Designing an antibody Fv against a Diphyllobothriidae bromodomain

The starting design is an antibody Fv whose heavy chain (HC) and light chain (LC) both rest on loops and adjoining helices of a bromodomain-containing protein from Diphyllobothriidae. All structures and binding effects here are computed predictions, not laboratory measurements.

Starting design: VH: EVQLVESGGGLVQPGGSLRLSCAASGFTVSDSGMSWVRQAPGKGLEWVSVIYSWGSTYYADSVKGRFTISRHNSKNTLYLQMNSLRAEDTAVYYCARNNENGLVWGQGTTVTVSS VL: DIVMTQSPSFLSASVGDRVTITCRASQGIYSFFLAWYQQKPGKAPKLLIYAASKLASGVPSRFSGSGSGTEFTLTISSLQPEDFATYYCQQETYGSPITFGQGTKLEIK

Target: MNDSVSSLAARLRPVLEAVKAHKLAGPFLRPVTAAEAPGYFSLIVFPIDLRTMTERLKNRYYVQKELFIADMRRMFHNCRTYNLPESDLYKNVSTIETFFIRKMKEAGLWDG

Structure prediction before any mutation:
Amino acid sequence: MNDSVSSLAARLRPVLEAVKAHKLAGPFLRPVTAAEAPGYFSLIVFPIDLRTMTERLKNRYYVQKELFIADMRRMFHNCRTYNLPESDLYKNVSTIETFFIRKMKEAGLWDG
Amino acid sequence: EVQLVESGGGLVQPGGSLRLSCAASGFTVSDSGMSWVRQAPGKGLEWVSVIYSWGSTYYADSVKGRFTISRHNSKNTLYLQMNSLRAEDTAVYYCARNNENGLVWGQGTTVTVSS
Amino acid sequence: DIVMTQSPSFLSASVGDRVTITCRASQGIYSFFLAWYQQKPGKAPKLLIYAASKLASGVPSRFSGSGSGTEFTLTISSLQPEDFATYYCQQETYGSPITFGQGTKLEIK
Repeated sequence: MNDSVSSLAARLRPVLEAVKAHKLAGPFLRPVTAAEAPGYFSLIVFPIDLRTMTERLKNRYYVQKELFIADMRRMFHNCRTYNLPESDLYKNVSTIETFFIRKMKEAGLWDG
Repeated sequence: EVQLVESGGGLVQPGGSLRLSCAASGFTVSDSGMSWVRQAPGKGLEWVSVIYSWGSTYYADSVKGRFTISRHNSKNTLYLQMNSLRAEDTAVYYCARNNENGLVWGQGTTVTVSS
Repeated sequence: DIVMTQSPSFLSASVGDRVTITCRASQGIYSFFLAWYQQKPGKAPKLLIYAASKLASGVPSRFSGSGSGTEFTLTISSLQPEDFATYYCQQETYGSPITFGQGTKLEIK
């Protein structure tokens, strides 16, 4: 049993919950499906979403904060790859990303 | 088998209101994007509104502020509330399911706005 | 919004002709966002082509689609009597408004 991983999970959980509660988080709360997103899986090789990240947090997958940041960054990158720059989803991801970084800084988990 | 059946169209005076319904079968309304598309007599297709599985809604500029898209999940039904109707809203209104293989259409219901 | 412009708006042709309808997007789009529909008077539109080039179930093989980026085409290789209709292109960007071309009416010469 690794208490440092459990301590990290306890610090990450408020950040993850805050992002999930964000008014613009809806498209990211569950895995993208082919039925709703034409061509998604022909373009996005490594999908990720906030439900999957929630399960990873529960299962102590995030043994270091950089893994959590990488999943979140991948989620934003996938959104920007699939959606056109002028679309609401593309624009909204920048708002969520700024919010995420602020929450990580407030938690003392952001190095840059 | 996916089926979409629209109802609630009719004749209404300018400034009036109507609520259109779209009964869906063969899929769950809340699991996909759902759209309304209209076609004025002799004119092309015009997208009106969409509701996505996560609940976000979008509207064409021509109807923004006057029309509201919604759904009732236990009835598996999509709605379009149309307020402050104008003559230019006269059209056949189609319910459509957004799908990776293009739109799946209902048969349409006719709205006529005339004094 | 992505403006879809079709050409021609009107086309007169004979049974057996090869016809081509062009659809131009105001900006580049992924091919999997592009669809073509056929509509006959008094009827709902019917899907012909999705993902720019994939034939919908039950659609005859004389219909084909091609193109990428900003320019897409629908081709009917040998026109049949039941093909006289209005044709629409459509883009469907996830999380953005759907837009249609203005339509191309195909009539018998």

Numbering is sequential along each chain; binder residues are marked HC or LC, and unmarked residues are the target's. HC Gly33 and HC Ser53 hydrogen-bond to Glu36, while HC Trp54 covers Gly26 and Pro27. LC Phe32, LC Phe33 and LC Tyr94 gather around Tyr82, and LC Gln27 reaches Glu86.

1. What happens with HC Glu100 to Lys and LC Phe32 to Tyr? Result: Predicted affinity decreases sharply. HC Glu100 lay against Ala34 and shared a backbone hydrogen bond with Ala35, while LC Phe32 covered Pro38, Gly39 and Tyr82. The candidate has no reliable pose; either the charge reversal or the added hydroxyl could be responsible.

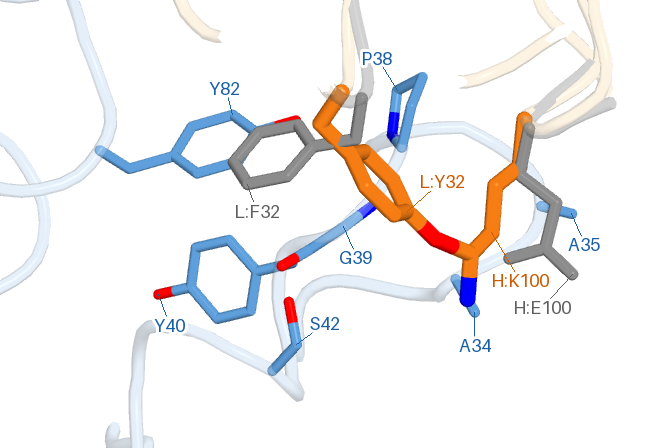
LC Phe32 to Tyr and HC Glu100 to Lys, overlaid on the earlier pose, with old side chains gray, new ones orange and target residues, including Ala34, Pro38 and Tyr82, blue. The close-ups each come from a single predicted structure, whose polar contacts are dashed; a bond that most other predictions lack is treated as absent in the text.

2. How do LC Phe33 to Val and LC Gly95 to Lys fare? Result: There is a large predicted loss, and the Fv's placement becomes uncertain. Valine removes a ring from Tyr82, and lysine adds bulk where glycine only grazed Asp88 and Leu89. Their effects cannot be separated.

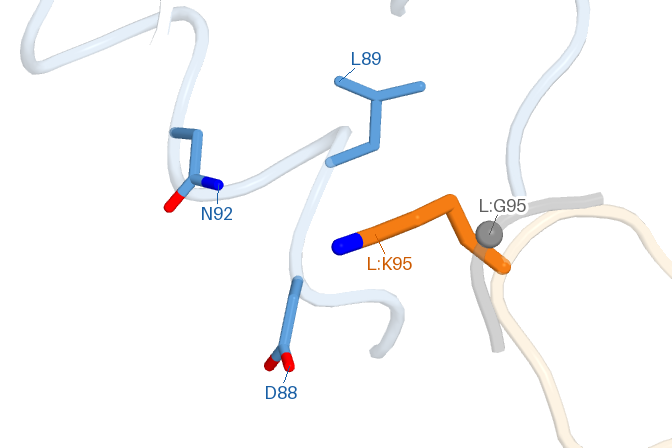
LC Gly95 to Lys beside Asp88, Leu89 and Asn92.

3. What does HC Tyr58 to His do? Result: Predicted affinity is about the same, so the incumbent stays. Packing against Asp88 becomes a hydrogen bond to it, while HC Gly33 loses its backbone bond to Glu36. These changes may offset each other.

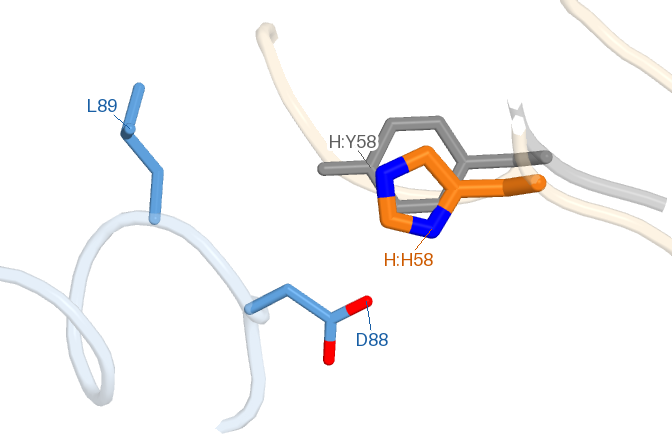
HC Tyr58 to His near Asp88 and Leu89.

4. What follows from HC Asn99 to Lys with LC Tyr30 to Ala? Result: The modelled interaction gets much weaker, with no dependable pose. HC Asn99 only brushed Ala35 and Pro38, whereas LC Tyr30 contacted Leu43 and hydrogen-bonded to the Thr81 backbone. Losing the tyrosine is a plausible cause, though lysine may contribute.

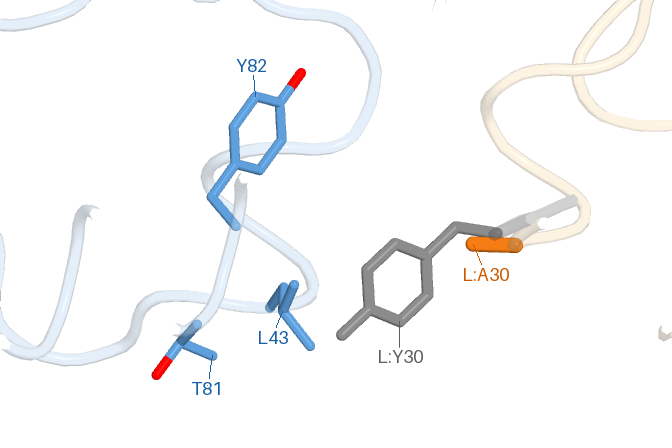
LC Tyr30 to Ala, overlaid on the earlier pose, with Leu43, Thr81 and Tyr82.

5. What about HC Tyr52 to Phe and LC Phe32 to Ile? Result: The pair is expected to reduce affinity greatly, and no convincing pose emerges. HC Tyr52 made only glancing contact with Glu36. Branched isoleucine may fit Pro38 and Gly39 less well than a flat ring, but neither substitution is isolated.

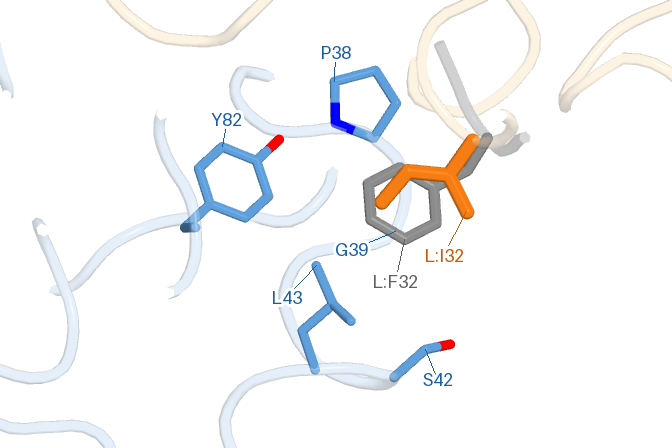
LC Phe32 to Ile near Pro38, Gly39 and Tyr82.

6. How do HC Gly33 to Phe and LC Phe33 to Trp compare with the incumbent? Result: Predicted affinity increases, and both are carried forward. The tryptophan, whose indole offers a donor as well as a broader surface, keeps the packing on Tyr82, hydrogen-bonds to it and reaches Leu84. HC Phe33 rests against Glu36, but backbone bonds to that residue from HC positions 33 and 53 disappear. The gain belongs to the pair.

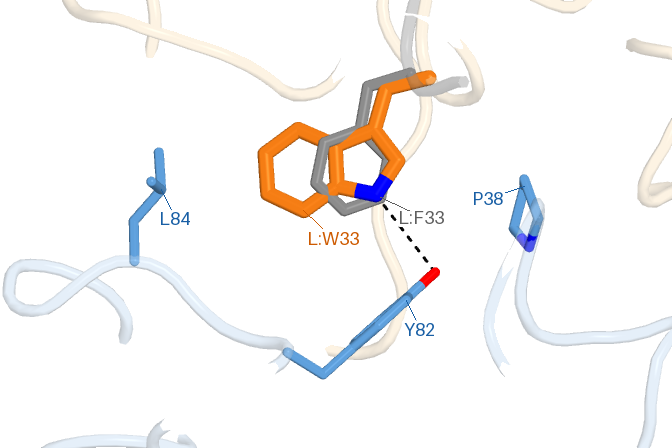
LC Phe33 to Trp with Pro38, Tyr82 and Leu84.

7. What does HC Asn98 to Leu do? Result: It is predicted to destabilize the complex severely, leaving no trustworthy pose. The asparagine scarcely met Ala35, so direct contacts do not explain the loss.

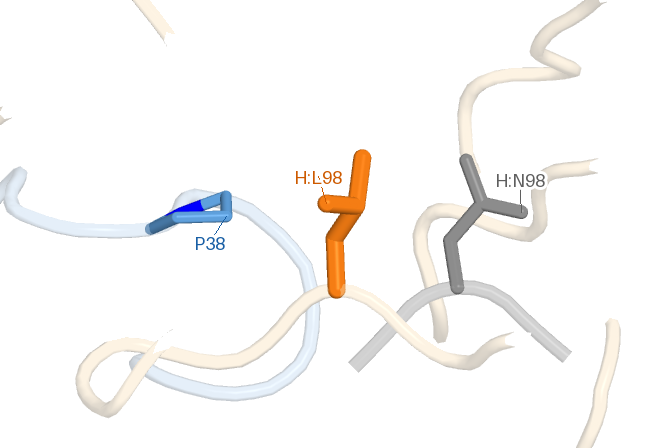
HC Asn98 to Leu near Pro38.

8. What comes of HC Trp54 to Tyr and LC Tyr30 to Phe? Result: A large predicted loss follows, with the pose unresolved. One substitution shrinks the ring over Gly26 and Pro27; the other removes the hydroxyl available to the Thr81 backbone. Either could matter.

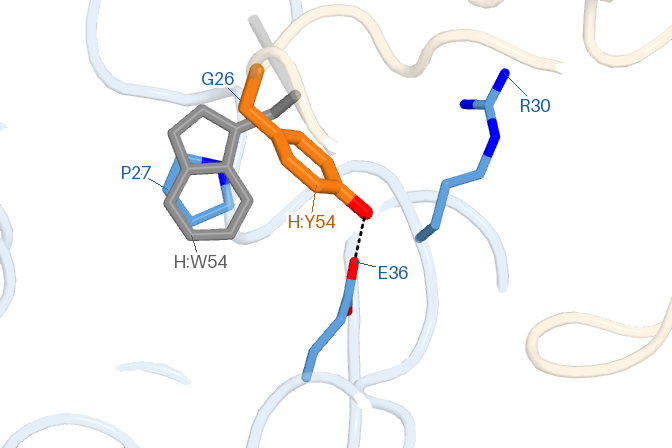
HC Trp54 to Tyr beside Gly26, Pro27 and Arg30.

9. How do HC Phe33 to Trp and LC Gly95 to Thr fare? Result: Predicted affinity decreases steeply, and the Fv cannot be placed with confidence. Both add bulk, one where phenylalanine met Glu36 and one where glycine skimmed Leu89, so crowding is possible.

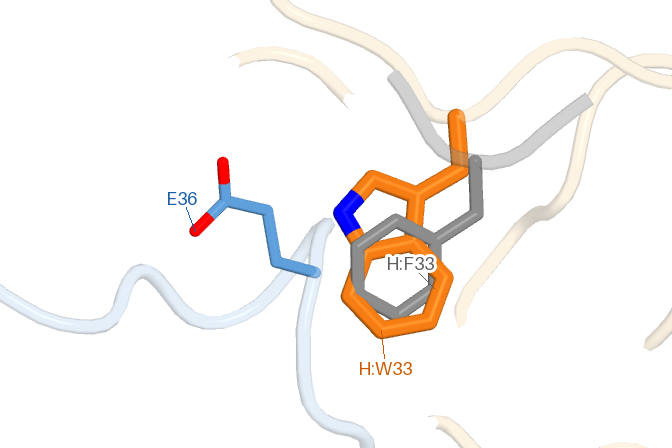
HC Phe33 to Trp next to Glu36.

10. What happens with HC Phe33 to Gly and LC Trp33 to Arg? Result: The modelled interaction gets weaker. The backbone bonds to Glu36 return, but the salt bridge from HC Asp31 to Arg30 goes. Arginine lies against Tyr82 and bonds to its backbone, yet misses Leu84, suggesting that it replaces the indole incompletely.

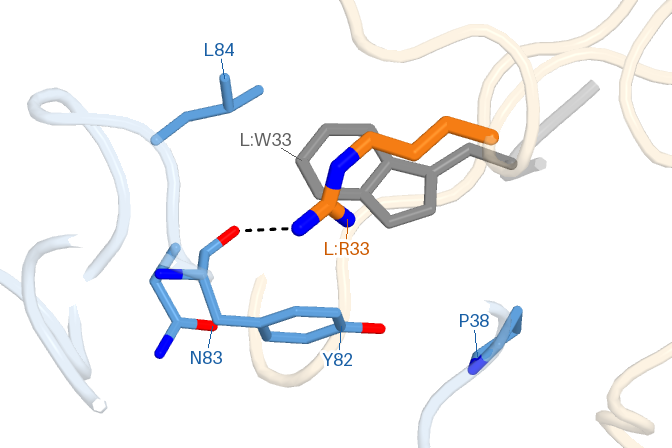
LC Trp33 to Arg with Pro38, Tyr82 and Leu84.

11. What about HC Ser53 to Thr with HC Trp54 to Phe? Result: These are expected to reduce affinity substantially, and the pose becomes unreliable. An added methyl could disturb the hydrogen bond serine made to Glu36, or the smaller ring could cover Gly26 and Pro27 poorly.

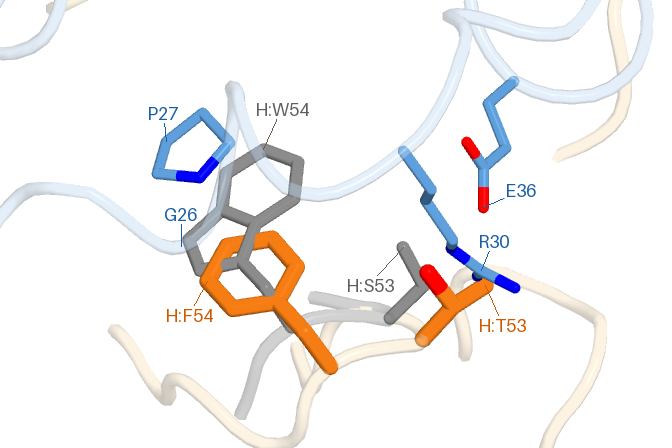
HC Ser53 to Thr and HC Trp54 to Phe, overlaid on the earlier pose, with Gly26, Pro27 and Glu36.

12. What follows from HC Tyr52 to Trp and LC Glu92 to Arg? Result: A predicted gain makes this the incumbent. Arginine keeps the Pro38 contact and adds a hydrogen bond to the Ala35 backbone; its positive charge may also suit nearby Glu36. Neither residue at HC position 52 touches the target steadily, although an indirect contribution remains possible.

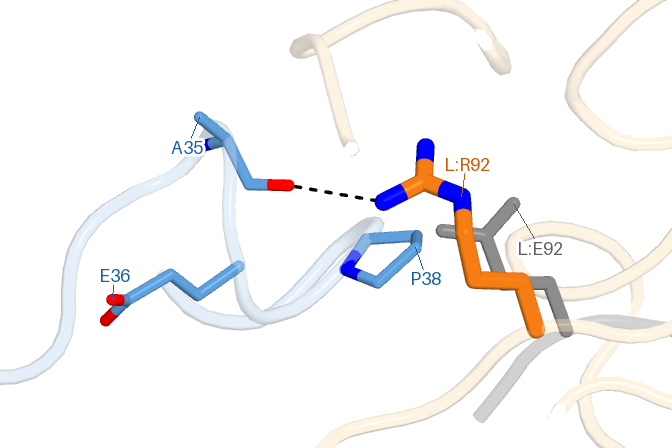
LC Glu92 to Arg near Ala35, Glu36 and Pro38.

13. What does HC Phe33 to Gly do alone? Result: The modelled interaction gets stronger, and glycine is kept. HC Gly33 and HC Ser53 regain their backbone bonds to Glu36, and HC Trp52 now packs against it, though LC Arg92 loses its Ala35 bond. Removing the ring probably lets Glu36 settle in. This also points to LC Arg33 as the liability in candidate 10, although the background differs.

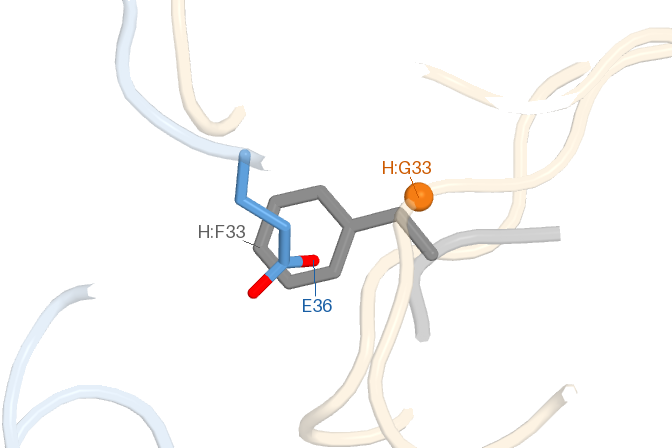
HC Phe33 to Gly next to Glu36.

14. How does HC Asn98 to Leu fare alongside LC Pro97 to Gly? Result: The pair is predicted to stabilize the complex and is carried forward. HC Leu98 only grazes Ala35, and LC position 97 has no lasting target contact. Elsewhere, LC Arg92 recovers its Ala35 bond, LC Tyr30 meets Tyr82, and LC Phe32 trades Tyr82 for Ser42. Glycine may let the loops adjust, but other positions have also changed since candidate 7.

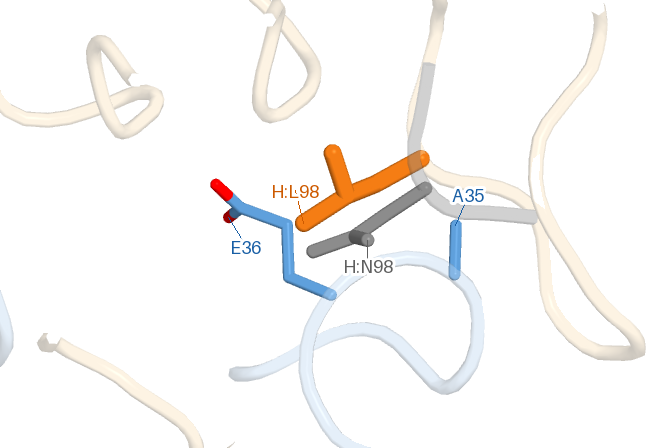
HC Asn98 to Leu near Ala35 and Glu36.

15. What comes of HC Asn99 to Asp? Result: Predicted affinity hardly moves, and the incumbent remains. Both residues merely brush Ala35, which may explain why the added charge matters little.

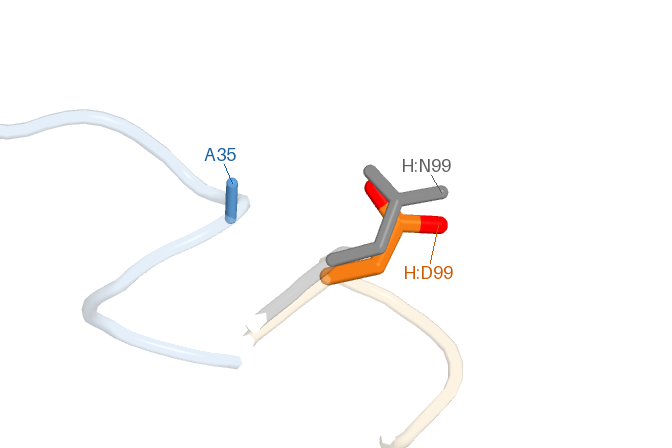
HC Asn99 to Asp beside Ala35.

16. What about HC Leu98 to Ala? Result: The modelled interaction is essentially unchanged, so leucine stays. Alanine is similarly peripheral to Ala35, suggesting that leucine's bulk contributes little here.

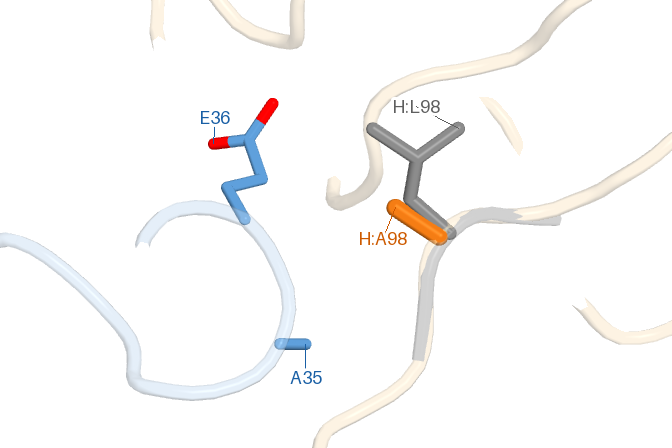
HC Leu98 to Ala near Ala35 and Glu36.

17. What happens with HC Ser53 to Gly and LC Tyr94 to Ile? Result: Predicted affinity decreases greatly. Glycine retains the backbone bond to Glu36 but loses the side-chain bond to it and the backbone bond to Arg30. Isoleucine touches the same residues as tyrosine, while bonds to Glu86 and Asp88 vanish elsewhere. The missing serine hydroxyl is a likely factor, but similar contacts do not clear isoleucine.

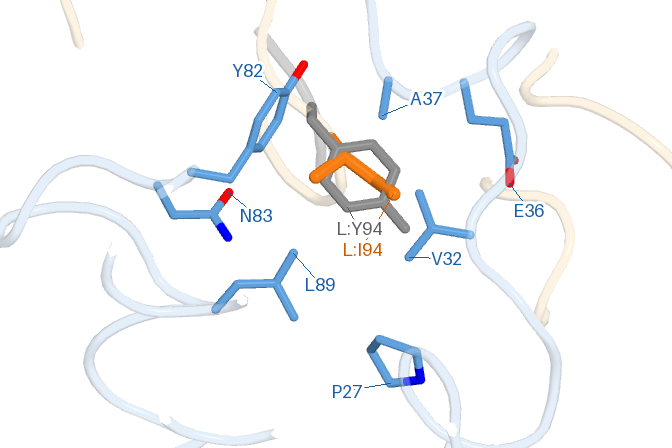
LC Tyr94 to Ile among Glu36, Ala37, Tyr82 and Leu89.

18. How do HC Trp52 to Tyr and LC Tyr94 to Phe fare? Result: There is no clear predicted gain or loss, and neither is kept. HC Tyr52 still lies against Glu36. LC Phe94 preserves the contacts with Glu36, Ala37, Tyr82 and Leu89 and adds Pro27 and Val32, so the hydroxyl there seems dispensable.

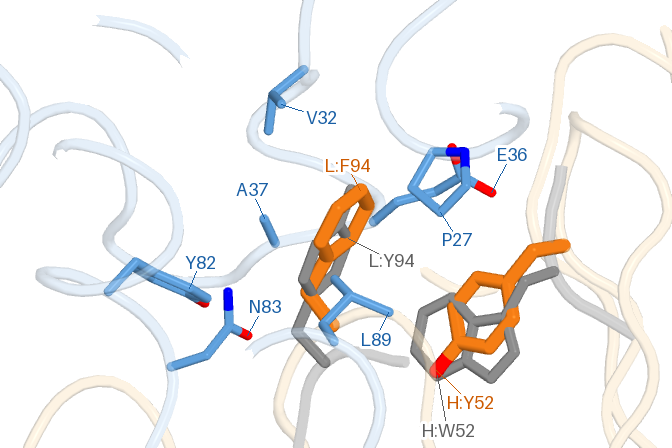
LC Tyr94 to Phe and HC Trp52 to Tyr with Val32, Glu36, Tyr82 and Leu89.

The best design overall is candidate 14, with far higher predicted affinity than the start. It carries HC Tyr52 to Trp, HC Asn98 to Leu, LC Phe33 to Trp, LC Glu92 to Arg and LC Pro97 to Gly.

Final design: VH: EVQLVESGGGLVQPGGSLRLSCAASGFTVSDSGMSWVRQAPGKGLEWVSVIWSWGSTYYADSVKGRFTISRHNSKNTLYLQMNSLRAEDTAVYYCARLNENGLVWGQGTTVTVSS VL: DIVMTQSPSFLSASVGDRVTITCRASQGIYSFWLAWYQQKPGKAPKLLIYAASKLASGVPSRFSGSGSGTEFTLTISSLQPEDFATYYCQQRTYGSGITFGQGTKLEIK

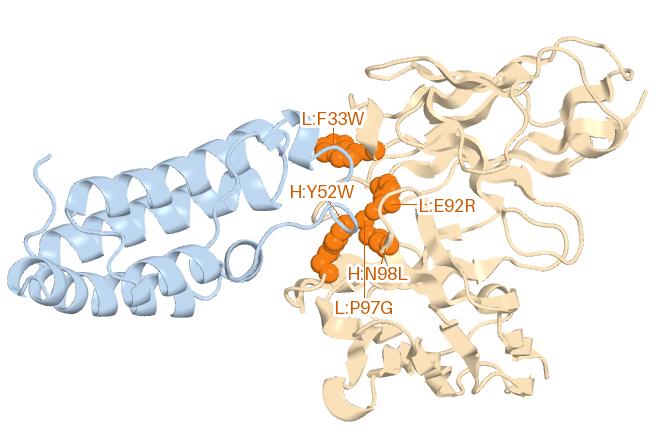
The final complex, with the target pale blue, the binder pale orange and side chains that differ from the start as orange spheres.

The predictions favor a binder that surrounds Glu36 with hydrogen bonds and Tyr82 with aromatic rings. Around Glu36, that means glycine at HC 33, serine at HC 53 and an aromatic residue at HC 52, with HC Trp54 covering Gly26 and Pro27. Around Tyr82 and Pro38, they favor tryptophan at LC 33, tyrosine at LC 30, phenylalanine at LC 32 and tyrosine or phenylalanine at LC 94, with LC Arg92 bonding to the Ala35 backbone.

They disfavor trimming the contact residues at LC 30, LC 32, LC 33 and HC 54, replacing HC Ser53, enlarging LC Gly95, and placing lysine at HC 99 or HC 100. Most of these preferences come from paired substitutions, so individual attributions remain tentative, and HC Leu98 shows that one residue can fare very differently as its surroundings change.